Researcher: A phenylalanine sits on a strand of this target, with two more nearby in the same site. The target is a DUF3168 domain-containing protein from Phyllobacteriaceae, possibly one domain of a longer chain.

The target sequence is: MSALPIVEAILTADAGVTAIAGTRIFYSVAPQGAPRPYIVIIGTVERDEILLAGQAQYPEGLVNVACHADDFPTVEKLGNAVIAALQDAAGIYRGKAATLSREDVDGFDFLPADKVHRRVLGFAVRYR

The starting minibinder is: SAVEEMKEFLRENVPDEDKLYLYLIMLEYYKEEAGGKKSDEEIAEKMARRLSKNDPETYRRWRRYRGQ

Predicted structure:
């Protein structure tokens, strides 16, 4: 699935995101003990199961971007930076033409075991 | 005040202790962020807008609680 590398490429190039999270952008799961703030990019498998209109069509990946921070103000600001970087992005990323759009996913959590604030944001990635 | 009303509403209507903690932290942050420059009504409205995305059922109960 090319949706995850496309999202990573956009986030790592964004000054607003990197000012808060640095290079701490991980696929699927963060390393144990990862310094905060950090981002986890999570792809859903729904698109692969659908076999989009005979596999020759426009691949679309649904991606959740999970922001993590030690306090609520920081996780809110990091999520705002992620939205600004992704919601209207269009260009060539990882050799693929892509357009991104925001899904209706934007939720805050507190994870008591880790004592970490989390904000999960959803995006659709259409690429060729 | 609208902020104190919302705190009492949340304590009575959010049984999940971790969610309740989060919502009270968010509300307190918005009050601190305002620095006395926004009314308690404006602060409660900002929190309500976050609840509408974060917890739509709790948001709908808040609207009913306020007669809105």
């Amino acid at each position: 699935m090319s949706a995850l590398p496309i999202v990573e490429a956009i986030l790592t190039a964004d000054a607003g995101v990197t000012a808060i999270a640095g290079t701490r952008i991980f696929y699927s799961v963060a390393p144990q003990g990862a310094p905060r703030p950090y981002i986890v990019i999570i792809g859903t498998v729904e698109r692969d199961e659908i076999l989009l209109a005979g596999q020759a069509q426009y691949p679309e990946g649904l991606v959740n971007v999970a922001c993590h921070a030690d306090d609520f103000p920081t996780v809110e600001k990091l999520g705002n930076a992620v939205i600004a970087a992704l919601q209207d992005a269009a260009g060539i990323y990882r050799g693929k033409a892509a357009t991104l759009s925001r899904e209706d996913v934007d939720g805050f959590d507190f994870l008591p075991a880790d004592k970490v604030h989390r904000r999960v944001l959803g995006f659709a990635v259409r690429y060729r | 005040s609208a902020v104190e009303e919302m705190k009492e509403f949340l304590r009575e209507n959010v049984p999940d202790e971790d969610k309740l903690y989060l919502y009270l932290i968010m509300l307190e942050y918005y009050k601190e962020e305002a620095g006395g420059k926004k009314s308690d009504e404006e602060i409660a409205e900002k929190m309500a807008r976050r609840l509408s995305k974060n917890d739509p059922e709790t948001y709908r109960r808040w609207r009913r609680y306020r007669g809105q």

How do the two meet?

Modeller: Every structure and binding outcome here is a computational prediction, and none is an assay result. The binder's second and third helices lie against that phenylalanine, F108, and the surrounding strand residues, including F110. The site extends to the target's loop residue P112 and to a helix carrying F72, P73 and E76.

Researcher: What does R50E do, in the binder's third helix?

Modeller: It brings a large predicted loss. R50 rests on the target's F108, near the similarly charged R119, while the mutant has no reliable pose. Glutamate might seem a better neighbour for R119, but it is shorter and may be repelled by the target's E76 and D106. The start remains the running best.

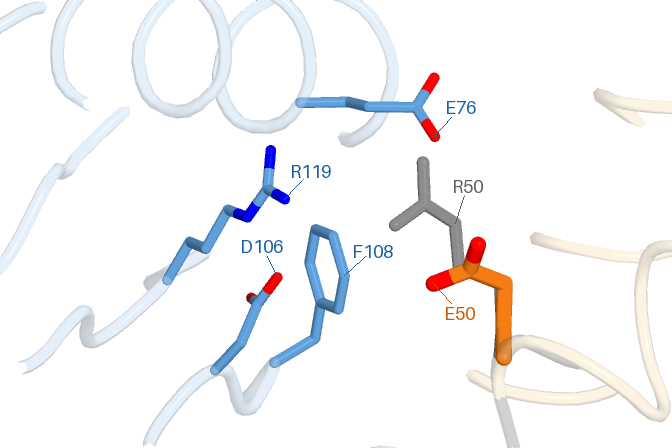
R50E overlaid on the earlier pose near E76, D106, F108 and R119, with the old side chain gray, the new one orange and target residues blue. Only one of the repeated predictions is pictured each time, with dashes for its possible hydrogen bonds; the text goes by what most predictions agree on, which may be fewer bonds.

Researcher: And T58V, in the fourth helix?

Modeller: The modelled interaction gets weaker, so the mutation is dropped. T58 has no lasting contact with the target, yet with valine the binder's placement becomes uncertain. The contacts don't explain this.

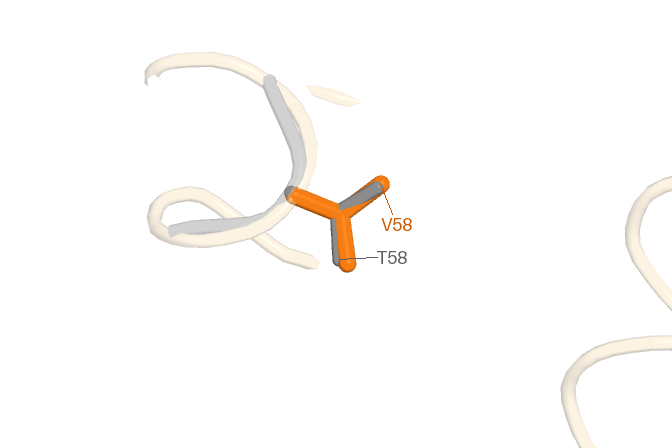
T58V overlaid on the earlier pose, with no target residue close enough to draw.

Researcher: What about Y21I with L22N, in the second helix?

Modeller: The predicted loss is large, and neither is kept. Y21 lies against the target's F110, and L22 against F108 and D109, whereas the mutant finds no dependable pose. Removing a ring and making the leucine polar could both spoil this packing, but their effects can't be separated.

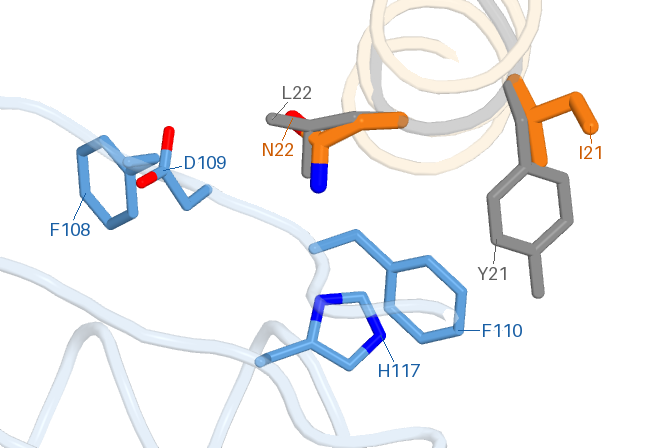
Y21I and L22N overlaid on the earlier pose beside F108, D109, F110 and H117.

Researcher: How does I25T fare, further along that helix?

Modeller: It gives a predicted gain and becomes the running best. I25 only grazes the target's F72 and H117, and threonine just brushes F72. A smaller, more polar side chain may fit more comfortably here, though such light contacts offer little explanation.

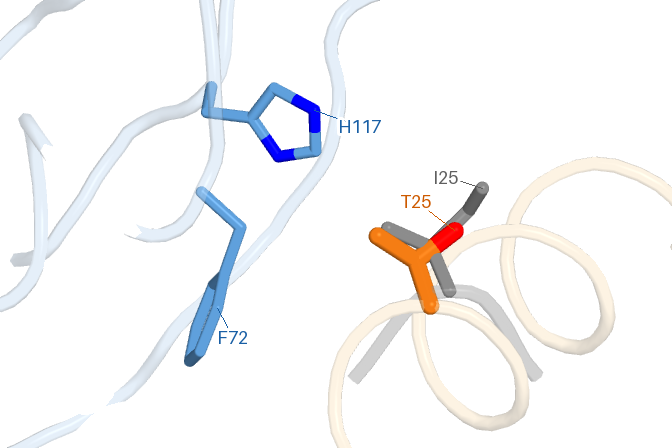
I25T beside the target's F72 and H117.

Researcher: What happens with Y21R?

Modeller: The modelled interaction gets much weaker, and tyrosine stays. Its ring lies against the target's F110, while arginine keeps no consistent contact. A flexible, charged chain is probably a poor substitute for that aromatic surface.

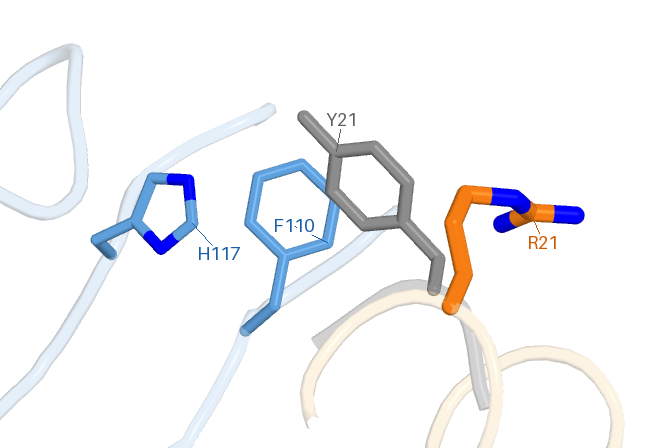
Y21R beside the target's F110 and H117.

Researcher: And Y30W, also in the second helix?

Modeller: The modelled interaction gets stronger, and W30 joins T25 in the running best. Like tyrosine, tryptophan sits against the target's F72 and hydrogen-bonds to E76, but it offers a broader ring. Elsewhere, the binder's R50 gives up a salt bridge to E76 and gains a hydrogen bond to the backbone of D106, while its K53 no longer sits near the target's positive R102. The benefit may come from the ring or from these shifts.

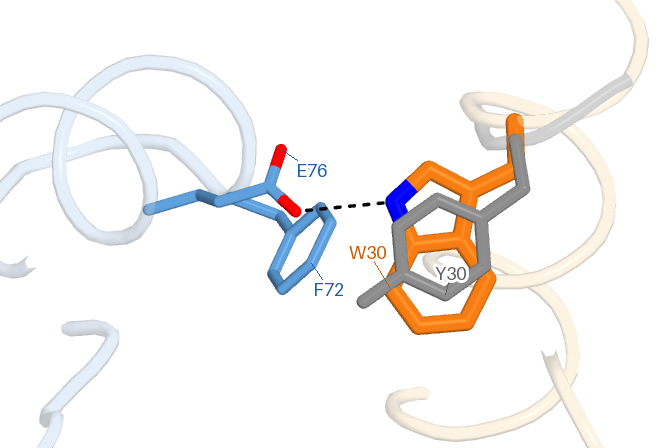
Y30W with the target's F72 and E76.

Researcher: What does Y29W do next door?

Modeller: That is a predicted gain, and it is carried forward. Tryptophan preserves the tyrosine's packing against the target's F72 and P73 and adds a hydrogen bond to E76. An indole plausibly suits this spot because it can cover nonpolar rings while offering its NH to a carboxylate.

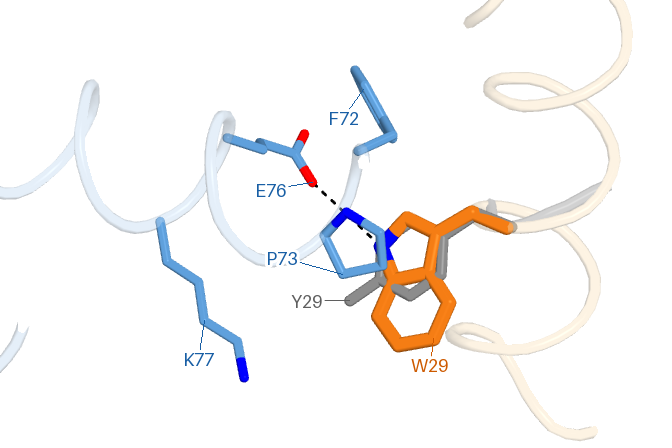
Y29W with the target's F72, P73, E76 and K77.

Researcher: What about L22M?

Modeller: A large predicted loss leaves the running best unchanged. Leucine fits against the target's F108 and D109, but methionine yields no trustworthy pose. Both are hydrophobic, so leucine's branched shape seems to matter.

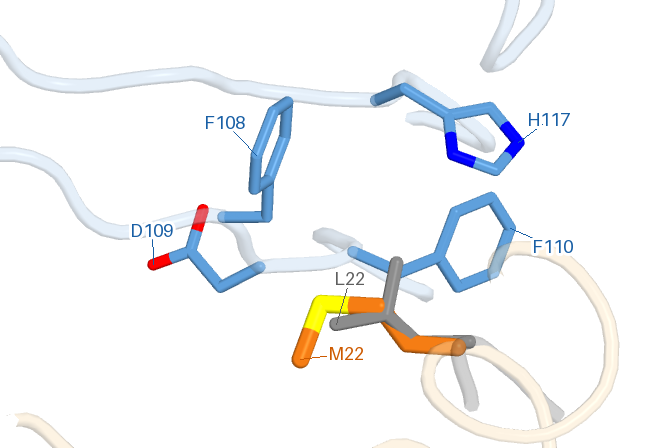
L22M near the target's F108, D109, F110 and H117.

Researcher: And L22A?

Modeller: The modelled interaction is far weaker, so leucine stays. The mutant has no settled placement, and alanine's methyl group is probably too short to fill leucine's space against F108 and D109.

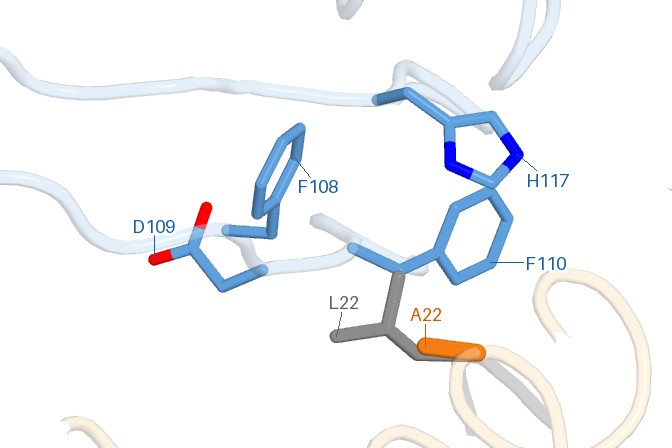
L22A overlaid on the earlier pose near F108, D109, F110 and H117.

Researcher: How does D18E with W29Y fare?

Modeller: Together they cause a large predicted loss and are discarded. Glutamate still touches the target's P112, as aspartate does. Tyrosine retains the contact with F72 and P73 but loses the hydrogen bond to E76. Undoing the earlier gain at 29 probably contributes, though the longer acid at 18 may cost something too.

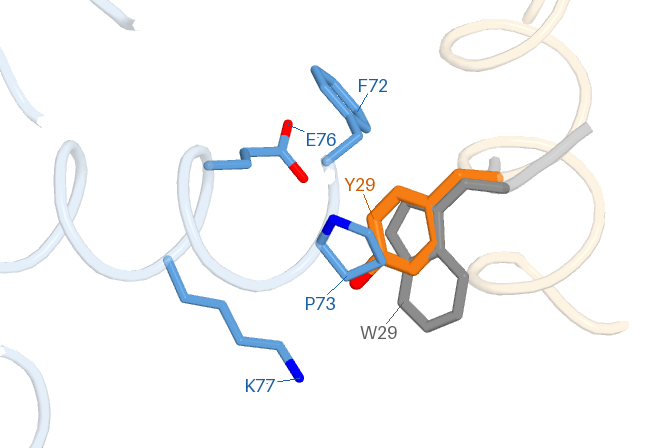
W29Y beside the target's F72, P73, E76 and K77.

Researcher: What happens with Y21A and L22F together?

Modeller: The modelled interaction gets much weaker, and neither is retained. Y21's contact with F110 and L22's with F108 and D109 give way to an uncertain pose. Alanine may leave a gap and phenylalanine may crowd the strand, but this mutant can't tell us which matters.

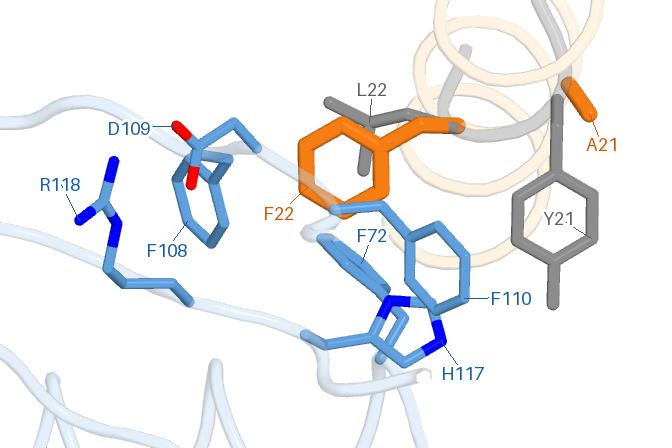
Y21A and L22F near the target's F72, F108, D109, F110, H117 and R118.

Researcher: And M26L in the second helix, with K53F in the third?

Modeller: The pair gives a large predicted loss and is set aside. In the running best, M26 touches the target's F72 and F108, and K53 forms a salt bridge with D104. The mutant can't be placed with confidence. Leucine may lack methionine's reach, and phenylalanine can't form a salt bridge, so either could contribute.

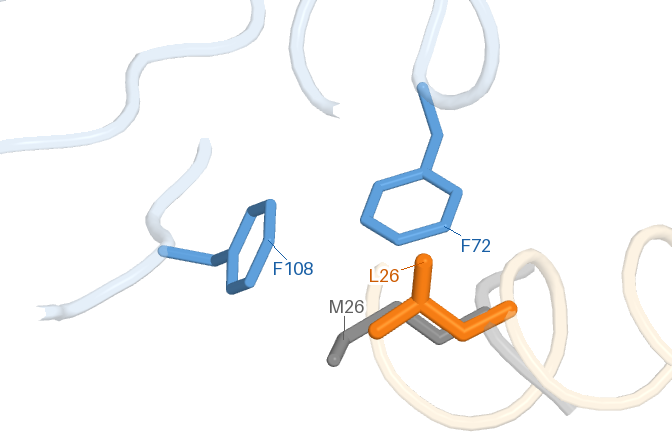
M26L overlaid on the earlier pose with the target's F72 and F108.

Researcher: What does L22Q do?

Modeller: It weakens the modelled interaction greatly, and L22 remains. No reliable pose replaces leucine's packing on F108 and D109. Glutamine is polar and lacks leucine's compact fork, which fits the idea that this spot needs a particular nonpolar shape.

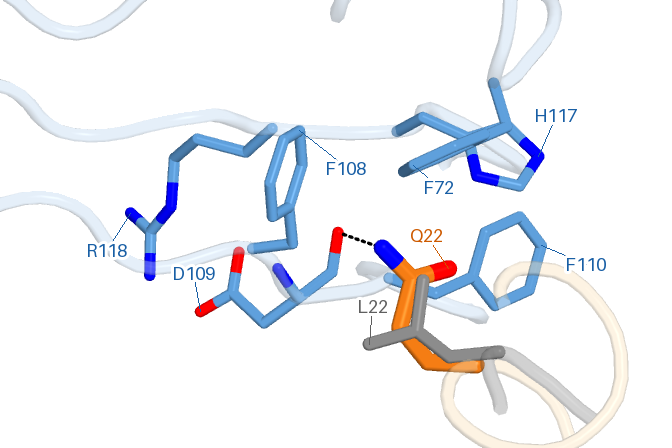
L22Q near the target's F72, F108, D109, F110, H117 and R118.

Researcher: What about L22H with R50Q?

Modeller: The result is a large predicted loss, so both are dropped. In the running best, L22 and R50 both touch the target's F108, and R50 holds D106 through a salt bridge and a backbone hydrogen bond. The mutant's pose is uncertain. Histidine changes the shape at 22 and glutamine removes the charge at 50, but neither can be singled out.

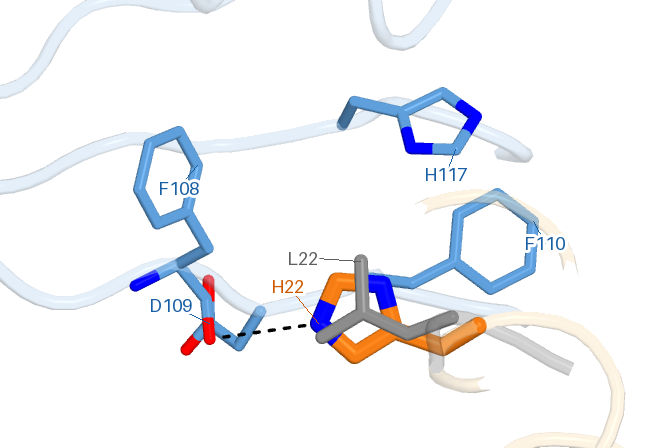
L22H near the target's F108, D109, F110 and H117.

Researcher: And D18M?

Modeller: The modelled interaction gets far weaker, and aspartate stays. Methionine keeps the contact with the target's P112 and also reaches F110, while the binder's K53 now packs against D104. Added contacts don't explain a loss. Perhaps the short acid helps position or stabilize this end of the helix.

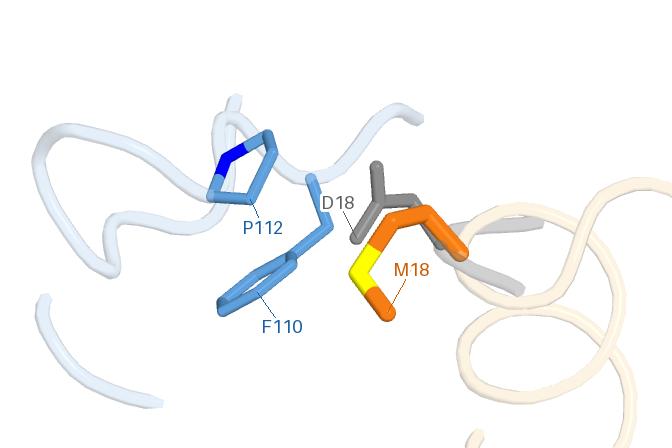
D18M with the target's F110 and P112.

Researcher: How does T25I with W30L fare?

Modeller: It produces a large predicted loss and is not kept. The binder adopts a different pose. T25 lightly touches the target's F72 and H117, but isoleucine lands against R128. Leucine at 30 has no stable contact, whereas tryptophan engages F72 and E76. Losing the ring and its hydrogen bond could release the helix, though the reversal at 25 may share responsibility.

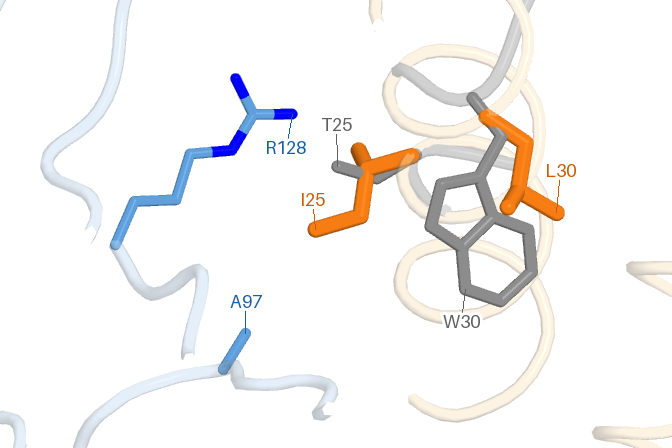
T25I and W30L near the target's A97 and R128, with the old binder overlaid on the new pose.

Researcher: What about D40P in the third helix, together with T58V?

Modeller: This mutant shows a predicted gain and becomes the running best. Neither position holds a steady target contact before or after, and the binder's K53 loses its salt bridge to D104, so the contacts don't account for it. Proline near the start of a helix might steady the binder's fold. T58V alone gives a loss in the starting design, but the background differs here, so neither mutation can take the credit.

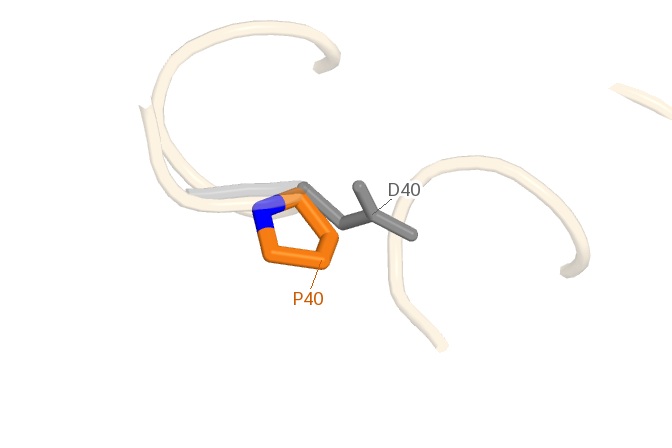
D40P, with no target residue close enough to draw.

Researcher: Which design is best overall?

Modeller: That one, carrying I25T, Y29W, Y30W, D40P and T58V. It shows a large predicted gain over the start and has a confidently modelled interface, although W29's hydrogen bond to E76 no longer appears.

Its sequence is: SAVEEMKEFLRENVPDEDKLYLYLTMLEWWKEEAGGKKSPEEIAEKMARRLSKNDPEVYRRWRRYRGQ

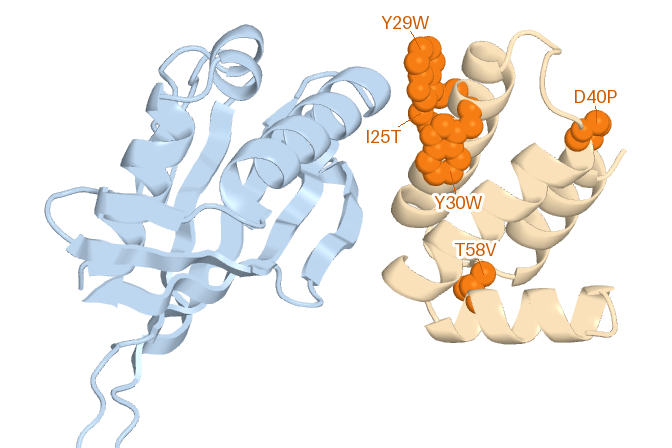
The whole final complex, with the target pale blue, the binder pale orange and side chains that differ from the start as orange spheres.

Researcher: So what does this target want from a binder?

Modeller: The predictions favor a helix that covers its three phenylalanines with well-fitted side chains. On the binder, that means aromatic Y21 against F110, branched L22 against F108 and D109, and tryptophans at 29 and 30 against F72, with W30 hydrogen-bonding to E76. M26 spans F72 and F108, though it is never changed alone. From the next helix, long, positive R50 engages F108 and D106, while N54, which is never varied, hydrogen-bonds to the backbone of F108.

At the margins, the predictions favor short D18 beside P112 and threonine over isoleucine at 25. They argue against removing the rings at 21 or 30, reversing the charge at 50, or replacing L22, even with something as similar as methionine. They also caution against adding hydrophobic bulk at 18 merely to touch more of the target.